# A nanobody against the aromatic and polar face of MJ1379

How does one binder cover oily rings, hydroxyl groups and charges that lie side by side? This site on the putative protein adenylyltransferase MJ1379 has all three. Burying nonpolar surface is generally favorable, but a polar group that loses its water needs a new partner.

The target sequence is: MKTLSEIKEILRKHKKILKDKYKVKSIALFGSYARGEQTEESDIDIMVEFDENNYPSFSEYLELIEYLEKILGLKVDLITKKSIHNPYVKKSIEEDLIYV

The starting nanobody (VHH) is: QVQLVESGGGLVQPGGSLRLSCAASGFPSGFFSSNTMGWFRQAPGQGLEAVAAIIGSDDETYYADSVKGRFTISRDNSKNTLYLQMNSLRAEDTAVYYCAATEGLRLPTARRADYWGQGTLVTVSS

Predicted structure:
């Protein structure tokens, strides 16, 4: 089971590819991995932000999920920062956020 | 019980238009506007292809490159209905079109969608 520190290091090493190929402006962890409550079966919760003028296609977004799963060796639940509208959900996620 | 039902498919000539609808029922109040929905299609002998998705709000949409500029995804939260407006149709758009939904803000994928419709056939032929 990977630790938060190991996950952050992997993401840092790949940050240029995430930006250049997958249009990721920023990337953060939240959920059980960010809280240290993960199990062997936990998916990793990742929030990304894209540039407002440089959004990926649907296939590029799906490739991003596959790429993250490949480099982390974990199932990834990916959300976008723009998608968070509910103030209670937003507050809950923001309390856990760890930017890489 | 949650259900997604597609309609609006049919036979159309190249260059024509169709509007697909996906009626959703059995969802908790507010589900439709708070979740992610999308359209997938399967041509004969092919796997599922992601066509379009809408996340949370109507201004966060994603399209396959092959349909960008021709197809528009939208929804009417008051009617719990997802739409796909398909313009400038081509023979390559011939497929069964499926509506899909995922709880939360995750995009549906061919491997991970919580709800699927039964599909509606679109045939583009002269």
């Amino acid at each position: 089971m990977k630790t938060l520190s190991e996950i952050k290091e992997i993401l840092r090493k790949h940050k240029k590819i995430l930006k250049d190929k997958y249009k990721v402006k920023s990337i953060a962890l939240f959920g059980s991995y960010a809280r240290g409550e993960q199990t062997e079966e936990s998916d990793i919760d990742i929030m990304v932000e894209f540039d407002e003028n440089n959004y990926p296609s649907f296939s590029e977004y799906l490739e991003l999920i596959e790429y993250l799963e490949k480099i982390l060796g974990l199932k990834v639940d990916l959300i976008t920062k723009k998608s968070i509208h509910n103030p209670y959900v937003k507050k809950s996620i923001e309390e856990d956020l760890i930017y890489v | 019980q949650v259900q997604l039902v597609e309609s609006g498919g049919g036979l159309v000539q190249p260059g024509g238009s169709l509007r697909l609808s996906c009626a959703a029922s059995g969802f908790p109040s507010g589900f439709f506007s708070s979740n992610t929905m999308g359209w997938f299609r399967q041509a004969p002998g092919q796997g599922l292809e992601a066509v379009a998705a809408i996340i949370g709000s109507d201004d966060e949409t994603y399209y396959a490159d092959s349909v960008k500029g021709r197809f528009t995804i939208s929804r009417d939260n008051s009617k719990n209905t997802l739409y796909l407006q398909m313009n400038s149709l081509r023979a390559e758009d011939t497929a069964v079109y499926y509506c899909a939904a995922t709880e939360g803000l995750r995009l549906p994928t061919a491997r991970r969608a919580d709800y699927w419709g039964q599909g509606t056939l679109v045939t583009v032929s002269s």

All structures and binding outcomes here are computed predictions, and none comes from an assay. Residues are numbered sequentially along each chain, without an antibody numbering scheme. Each mutant is made from the best design so far and compared with it, and its edits carry forward only where stated.

## The CDR2 and CDR3 loops

Q: What does D59G, which removes an acidic side chain from the binder's CDR2, do?

A: Predicted binding stays about the same. The backbone hydrogen bond from binder Asp59 to target Lys82 disappears, while binder Asp58 gains a hydrogen bond to target His85. One salt bridge forms elsewhere and another breaks, so the changes may offset each other.

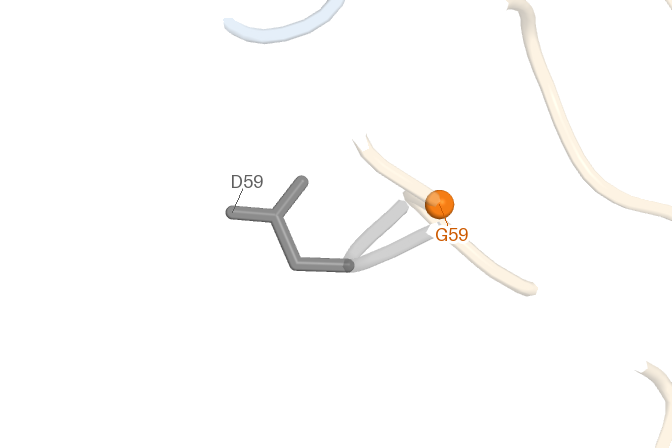
D59G is shown with the old binder laid onto the new pose, old side chain gray and new orange; target residues, blue in the close-ups, are too distant to appear here. In every panel, a dashed line is a polar contact in that particular model; the text follows the consensus of the predictions, so the two can differ.

Q: How does E60H, also in CDR2, fare?

A: It is predicted to bind worse. Binder Glu60 hydrogen-bonds to target Thr80 and the backbone of Ser83, and rests against Lys82. The mutant cannot be placed reliably, perhaps because a histidine ring cannot reproduce the bonds of a carboxylate.

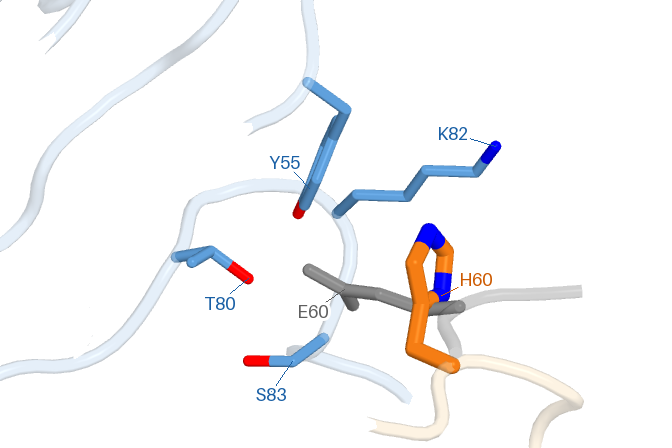
E60H is shown with target Tyr55, Thr80, Lys82 and Ser83.

Q: What follows from L105W, which enlarges a nonpolar side chain in CDR3?

A: The result is a predicted loss. Binder Leu105 fits against target Ile79, Ser83 and Ile84, whereas tryptophan yields no trustworthy arrangement. Its rigid double ring may be too large for that space.

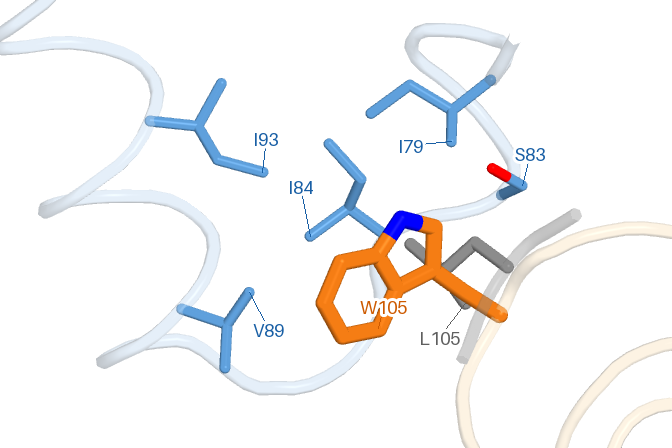
L105W is shown with target Ile79, Ser83, Ile84, Val89 and Ile93.

## CDR2 and the aromatic patch

Q: What happens when Y62D trades a CDR2 ring for a short acid?

A: The mutant underperforms in silico. Binder Tyr62 lies against target Tyr55, Pro56, Phe58 and Tyr61, and with aspartate the complex becomes uncertain. A small charged group is probably a poor cover for these rings.

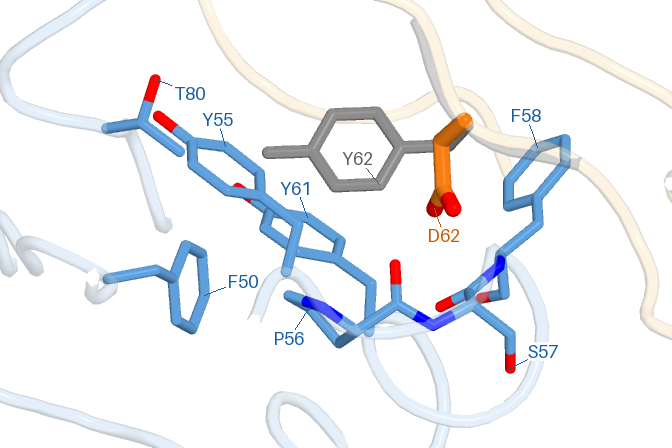
Y62D, laid onto the earlier design's pose, is shown with target Tyr55, Pro56, Phe58 and Tyr61.

Q: And Y62K, with a longer chain and the opposite charge?

A: This is also a predicted loss, with no dependable placement. Since both charges fare poorly, the likely problem is putting any charge against the target's aromatic patch.

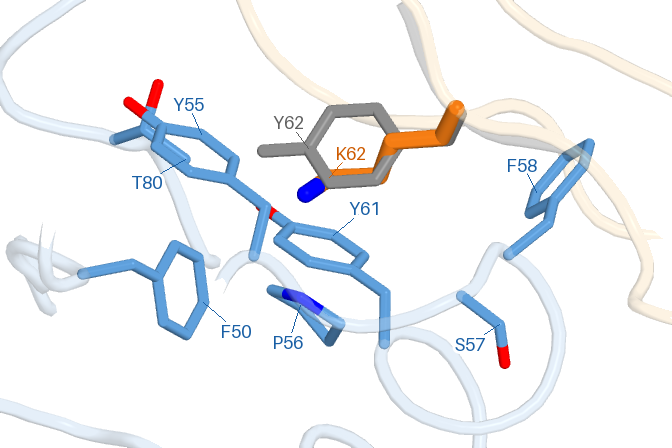
Y62K, laid onto the earlier design's pose, is shown with target Tyr55, Pro56, Phe58 and Tyr61.

Q: What does shortening a CDR2 side chain through I55A do?

A: Predicted binding worsens, and the binder's position becomes unclear. Binder Ile55 only grazes target Ser83, so its contacts do not explain the loss. It may support the shape of its own loop.

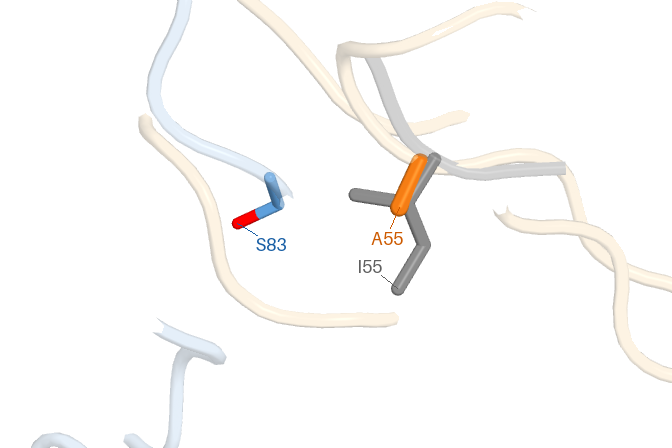
I55A is shown with target Ser83.

Q: How do the CDR2 edits D58G and Y62L fare together?

A: They bring a predicted gain, and this mutant becomes the best design so far. Binder Asp58 has no stable partner, but Gly58 forms a backbone hydrogen bond to target His85. Binder Leu62 gives up target Pro56 while still covering Tyr55, Phe58 and Tyr61. Binder Glu60 exchanges its bond to the backbone of target Ser83 for one to Tyr55.

Leucine, unlike aspartate or lysine, plausibly preserves the nonpolar cover, and glycine may let the loop turn more easily. Neither edit is tested alone, so neither can take the credit.

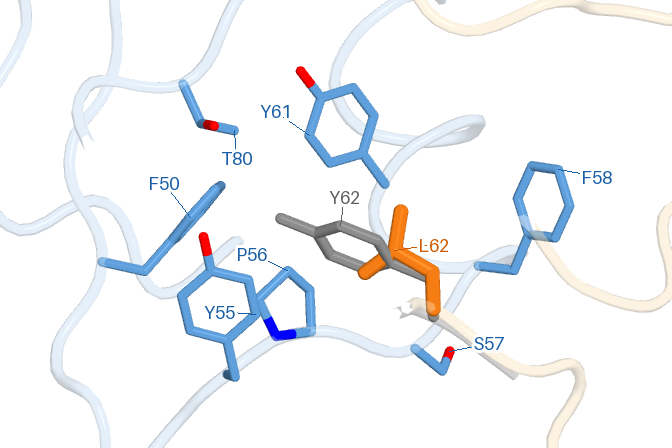
Y62L is shown with target Tyr55, Pro56, Phe58 and Tyr61.

Q: What comes of A53L, which adds nonpolar bulk to CDR2?

A: The mutant is predicted to bind worse. The methyl group of binder Ala53 already meets target Phe58, and leucine leaves the docking unresolved. There is probably no room for more.

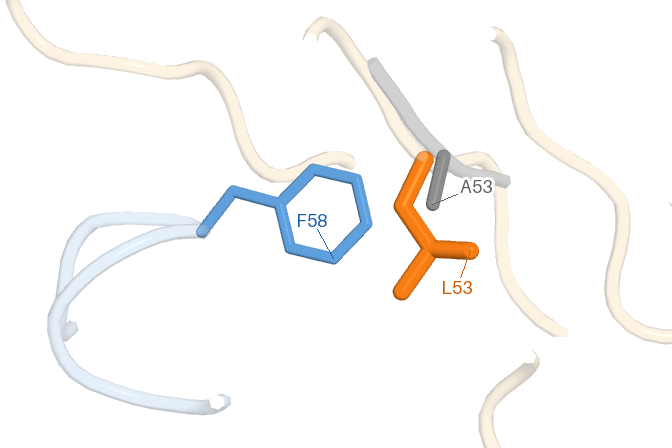
A53L is shown with target Phe58.

## Charged side chains in CDR3 and CDR2

Q: What is the effect of reversing a CDR3 charge with R111E?

A: It is a draw in silico. Binder Arg111 only brushes target Glu66 and Glu69, and Glu111 makes no lasting contact. It may be free to point away from those acids.

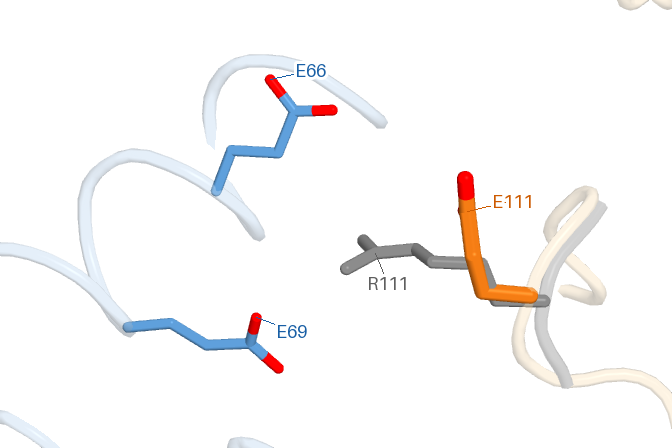
R111E is shown with target Glu66 and Glu69.

Q: How does E60D, a shorter acid in CDR2, compare?

A: Predicted binding is essentially unchanged. Binder Asp60 keeps the hydrogen bonds to target Tyr55 and Thr80 and the contact with Lys82. It also touches target Ser83, which binder Leu105 releases. Either length seems able to deliver the carboxylate.

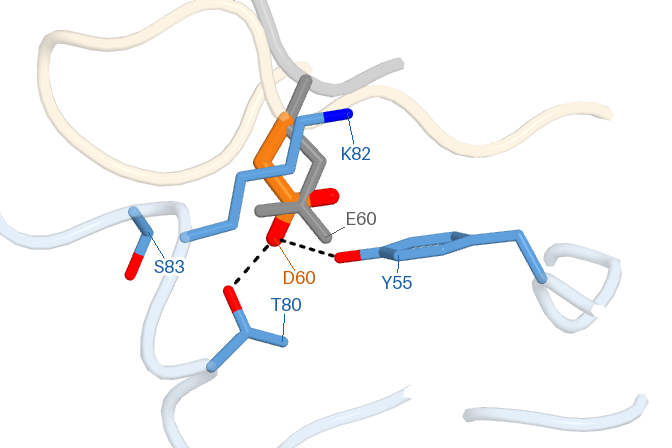
E60D is shown with target Tyr55, Thr80, Lys82 and Ser83.

Q: What about E60R, a long base at the same position?

A: It underperforms in silico, with no convincing complex. Arginine's side chain cannot accept hydrogen bonds from the hydroxyls of target Tyr55 and Thr80, and it would bring positive charge near Lys82. Alongside histidine and aspartate, this suggests a preference for an acid.

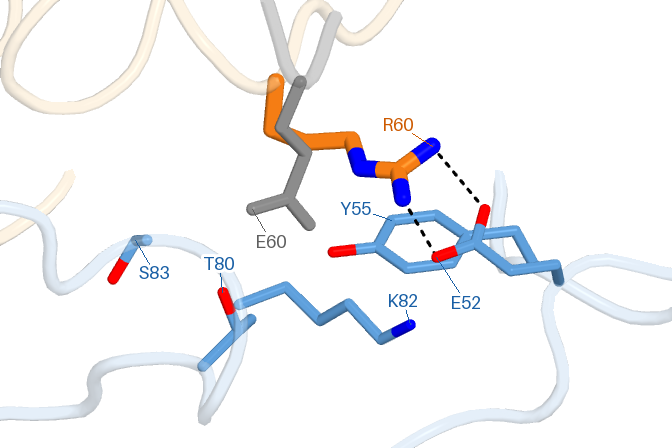
E60R is shown with target Glu52, Tyr55, Thr80, Lys82 and Ser83.

Q: What does R111A, which leaves only a methyl group at this CDR3 position, do?

A: The prediction hardly moves. Binder Ala111 loses arginine's glancing contact with target Glu66 and Glu69. With positive, negative and neutral residues performing alike, this side chain appears to contribute little.

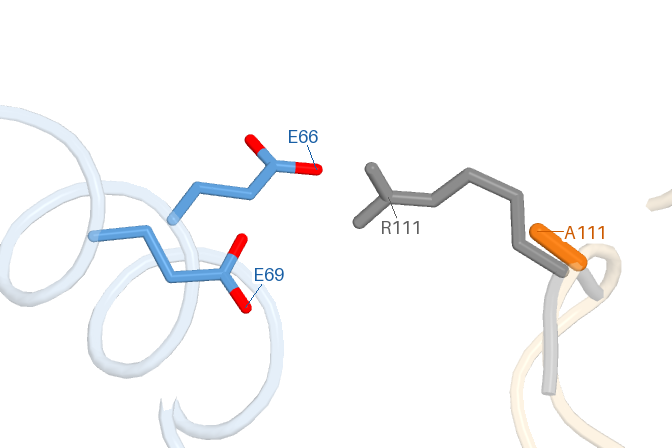
R111A is shown with target Glu66 and Glu69.

## CDR1, the CDR2 turn and the middle of CDR3

Q: What happens when S34Y puts a ring into CDR1?

A: The mutant outperforms the best design so far in silico, and S34Y carries forward with D58G and Y62L. Neither serine nor tyrosine at this binder position holds a steady contact with the target, so the contacts leave the gain unexplained.

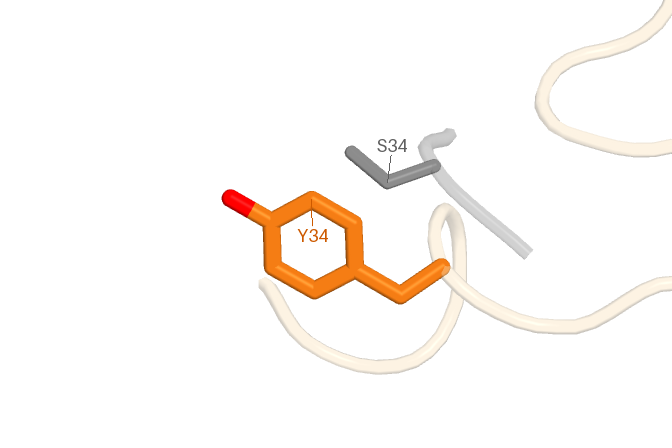
S34Y is shown with no target residue near enough to draw.

Q: How does D59G in CDR2 fare when paired with L107S in CDR3?

A: The pair gives a large predicted loss. Binder Leu107 nestles against target Phe58, Tyr61 and Leu62, of which serine keeps only Tyr61. Binder Asp59 now leans on target His85, which glycine scarcely reaches. New contacts appear elsewhere, but binder Leu105 and Thr109 both lose packing. This mutant alone cannot separate the two edits.

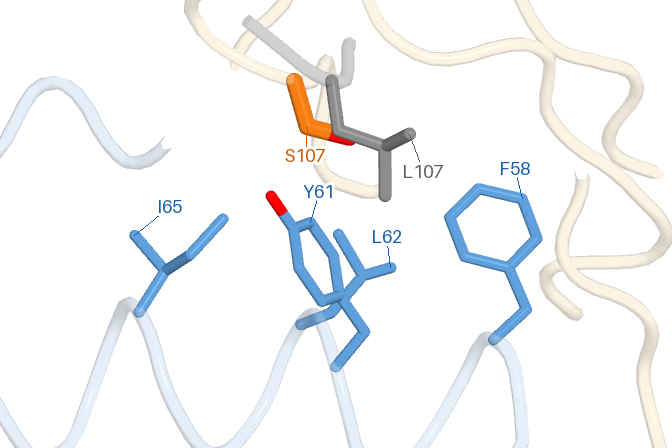
L107S in the double mutant is shown with target Phe58, Tyr61, Leu62 and Ile65.

Q: What does D59G do by itself in the best design so far?

A: Predicted binding holds level. The contact between binder Asp59 and target His85 disappears, so it seems dispensable.

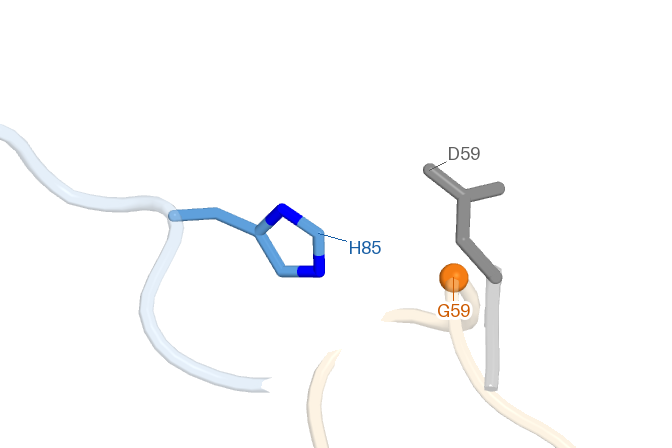
D59G is shown with target His85.

Q: And L107S by itself?

A: It is predicted to bind worse. Binder Ser107 gains a hydrogen bond to target Tyr61 but loses target Phe58 and Leu62, and binder Leu105 leaves target Ser83 and Ile84. New hydrogen bonds, here and elsewhere, apparently cannot replace the nonpolar packing. L107S is thus the likelier source of the pair's loss, although its effect alone is smaller.

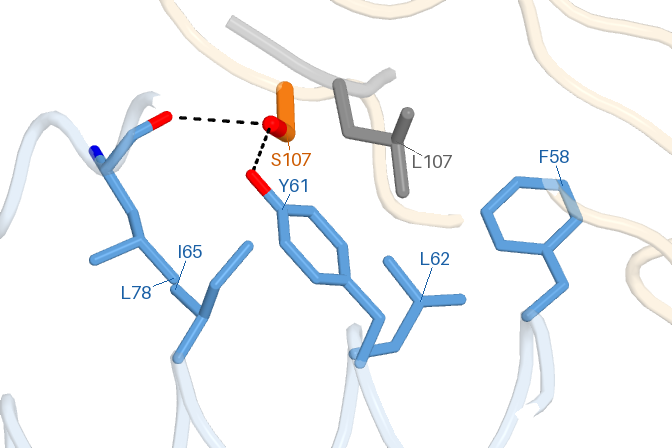
L107S is shown with target Phe58, Tyr61, Leu62, Ile65 and Leu78.

Q: What follows from P108F, at the next position in CDR3?

A: The edit brings a predicted loss. Binder Pro108 only skims target Phe58 and Leu62. Phenylalanine does settle against target Phe58, but binder Leu107 loses that ring, Leu105 loses target Ile79, and Arg112 loses a salt bridge to target Glu69. Proline's rigidity may hold its neighbors in place.

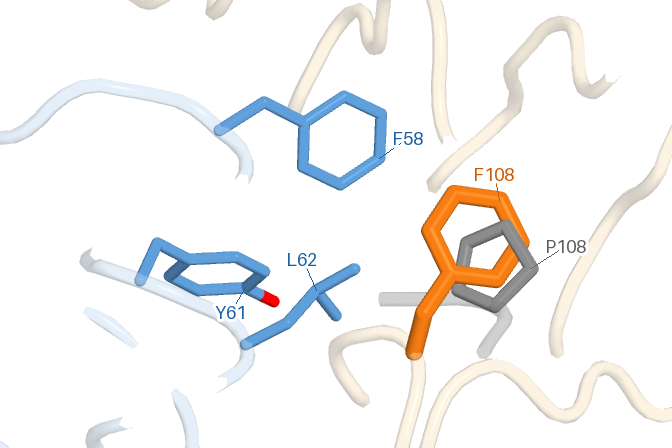
P108F is shown with target Phe58, Tyr61 and Leu62.

## Polar positions in the loops

Q: What happens when E60Q in CDR2 and R106N in CDR3 replace charges with amides?

A: This mutant underperforms in silico. Binder Gln60 keeps the hydrogen bond to target Thr80 but loses the one to Tyr55. Binder Arg106 forms a salt bridge with target Asp77, while Asn106 hardly reaches Asp77, Leu78 or Ile79. Either missing bond could matter, and their shares are unknown.

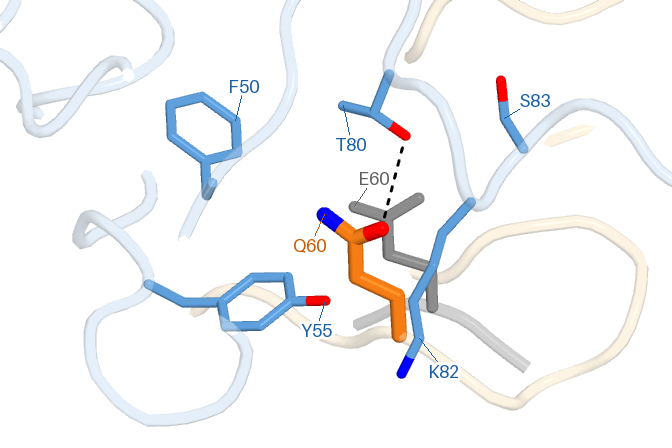
E60Q is shown with target Tyr55, Thr80, Lys82 and Ser83.

Q: What does S57G, which adds another glycine to CDR2, do?

A: It is predicted to bind better and is carried forward. Binder Ser57 lightly touches target His85, and Gly57 just as lightly touches Asn86 and Tyr88. The larger changes lie nearby: binder Ser33 and Tyr34 now rest on target Tyr88, and binder Ile55 makes a backbone hydrogen bond to target Asn86. Some packing on target Ser83, Ile84 and His85 is lost. Glycine may let CDR2 shift so that CDR1 can reach the target.

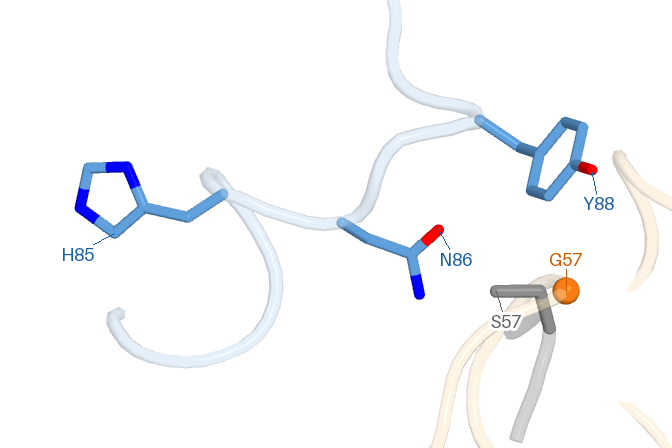
S57G is shown with target His85, Asn86 and Tyr88.

## The whole interface

The best design overall carries S34Y, S57G, D58G and Y62L. It is predicted to bind far better than the starting nanobody, and its interface is modelled with confidence.

Its sequence is: QVQLVESGGGLVQPGGSLRLSCAASGFPSGFFSYNTMGWFRQAPGQGLEAVAAIIGGGDETLYADSVKGRFTISRDNSKNTLYLQMNSLRAEDTAVYYCAATEGLRLPTARRADYWGQGTLVTVSS

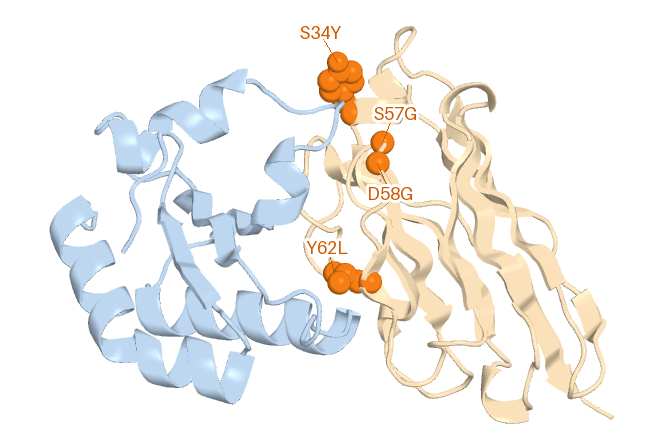
The final complex is shown with the target pale blue, the binder pale orange and the side chains that differ from the start as orange spheres.

The predictions favor a close-fitting nonpolar cover over target Phe58 and Tyr61, supplied by leucines at binder positions 62 and 107 and a small alanine at 53. Binder Phe40 and Ala50 add framework contacts, and Leu105 covers the neighboring surface around target Ile79.

Around this core, they favor an acid of either length at binder position 60, facing target Tyr55 and Thr80. Binder Arg106 and Arg112 pair with target acids, including Asp77, though neither is tested alone. Glycine at binder position 57 and tyrosine at 34 are each favored, as is Gly58 in combination with Leu62, and in the final model CDR1 meets target Tyr88. Binder positions 59 and 111 tolerate the single edits tried.

On the binder, the predictions argue against charge at 62, histidine or arginine at 60, extra bulk at 53, 105 or 108, and trimming Ile55 to alanine or Leu107 to serine.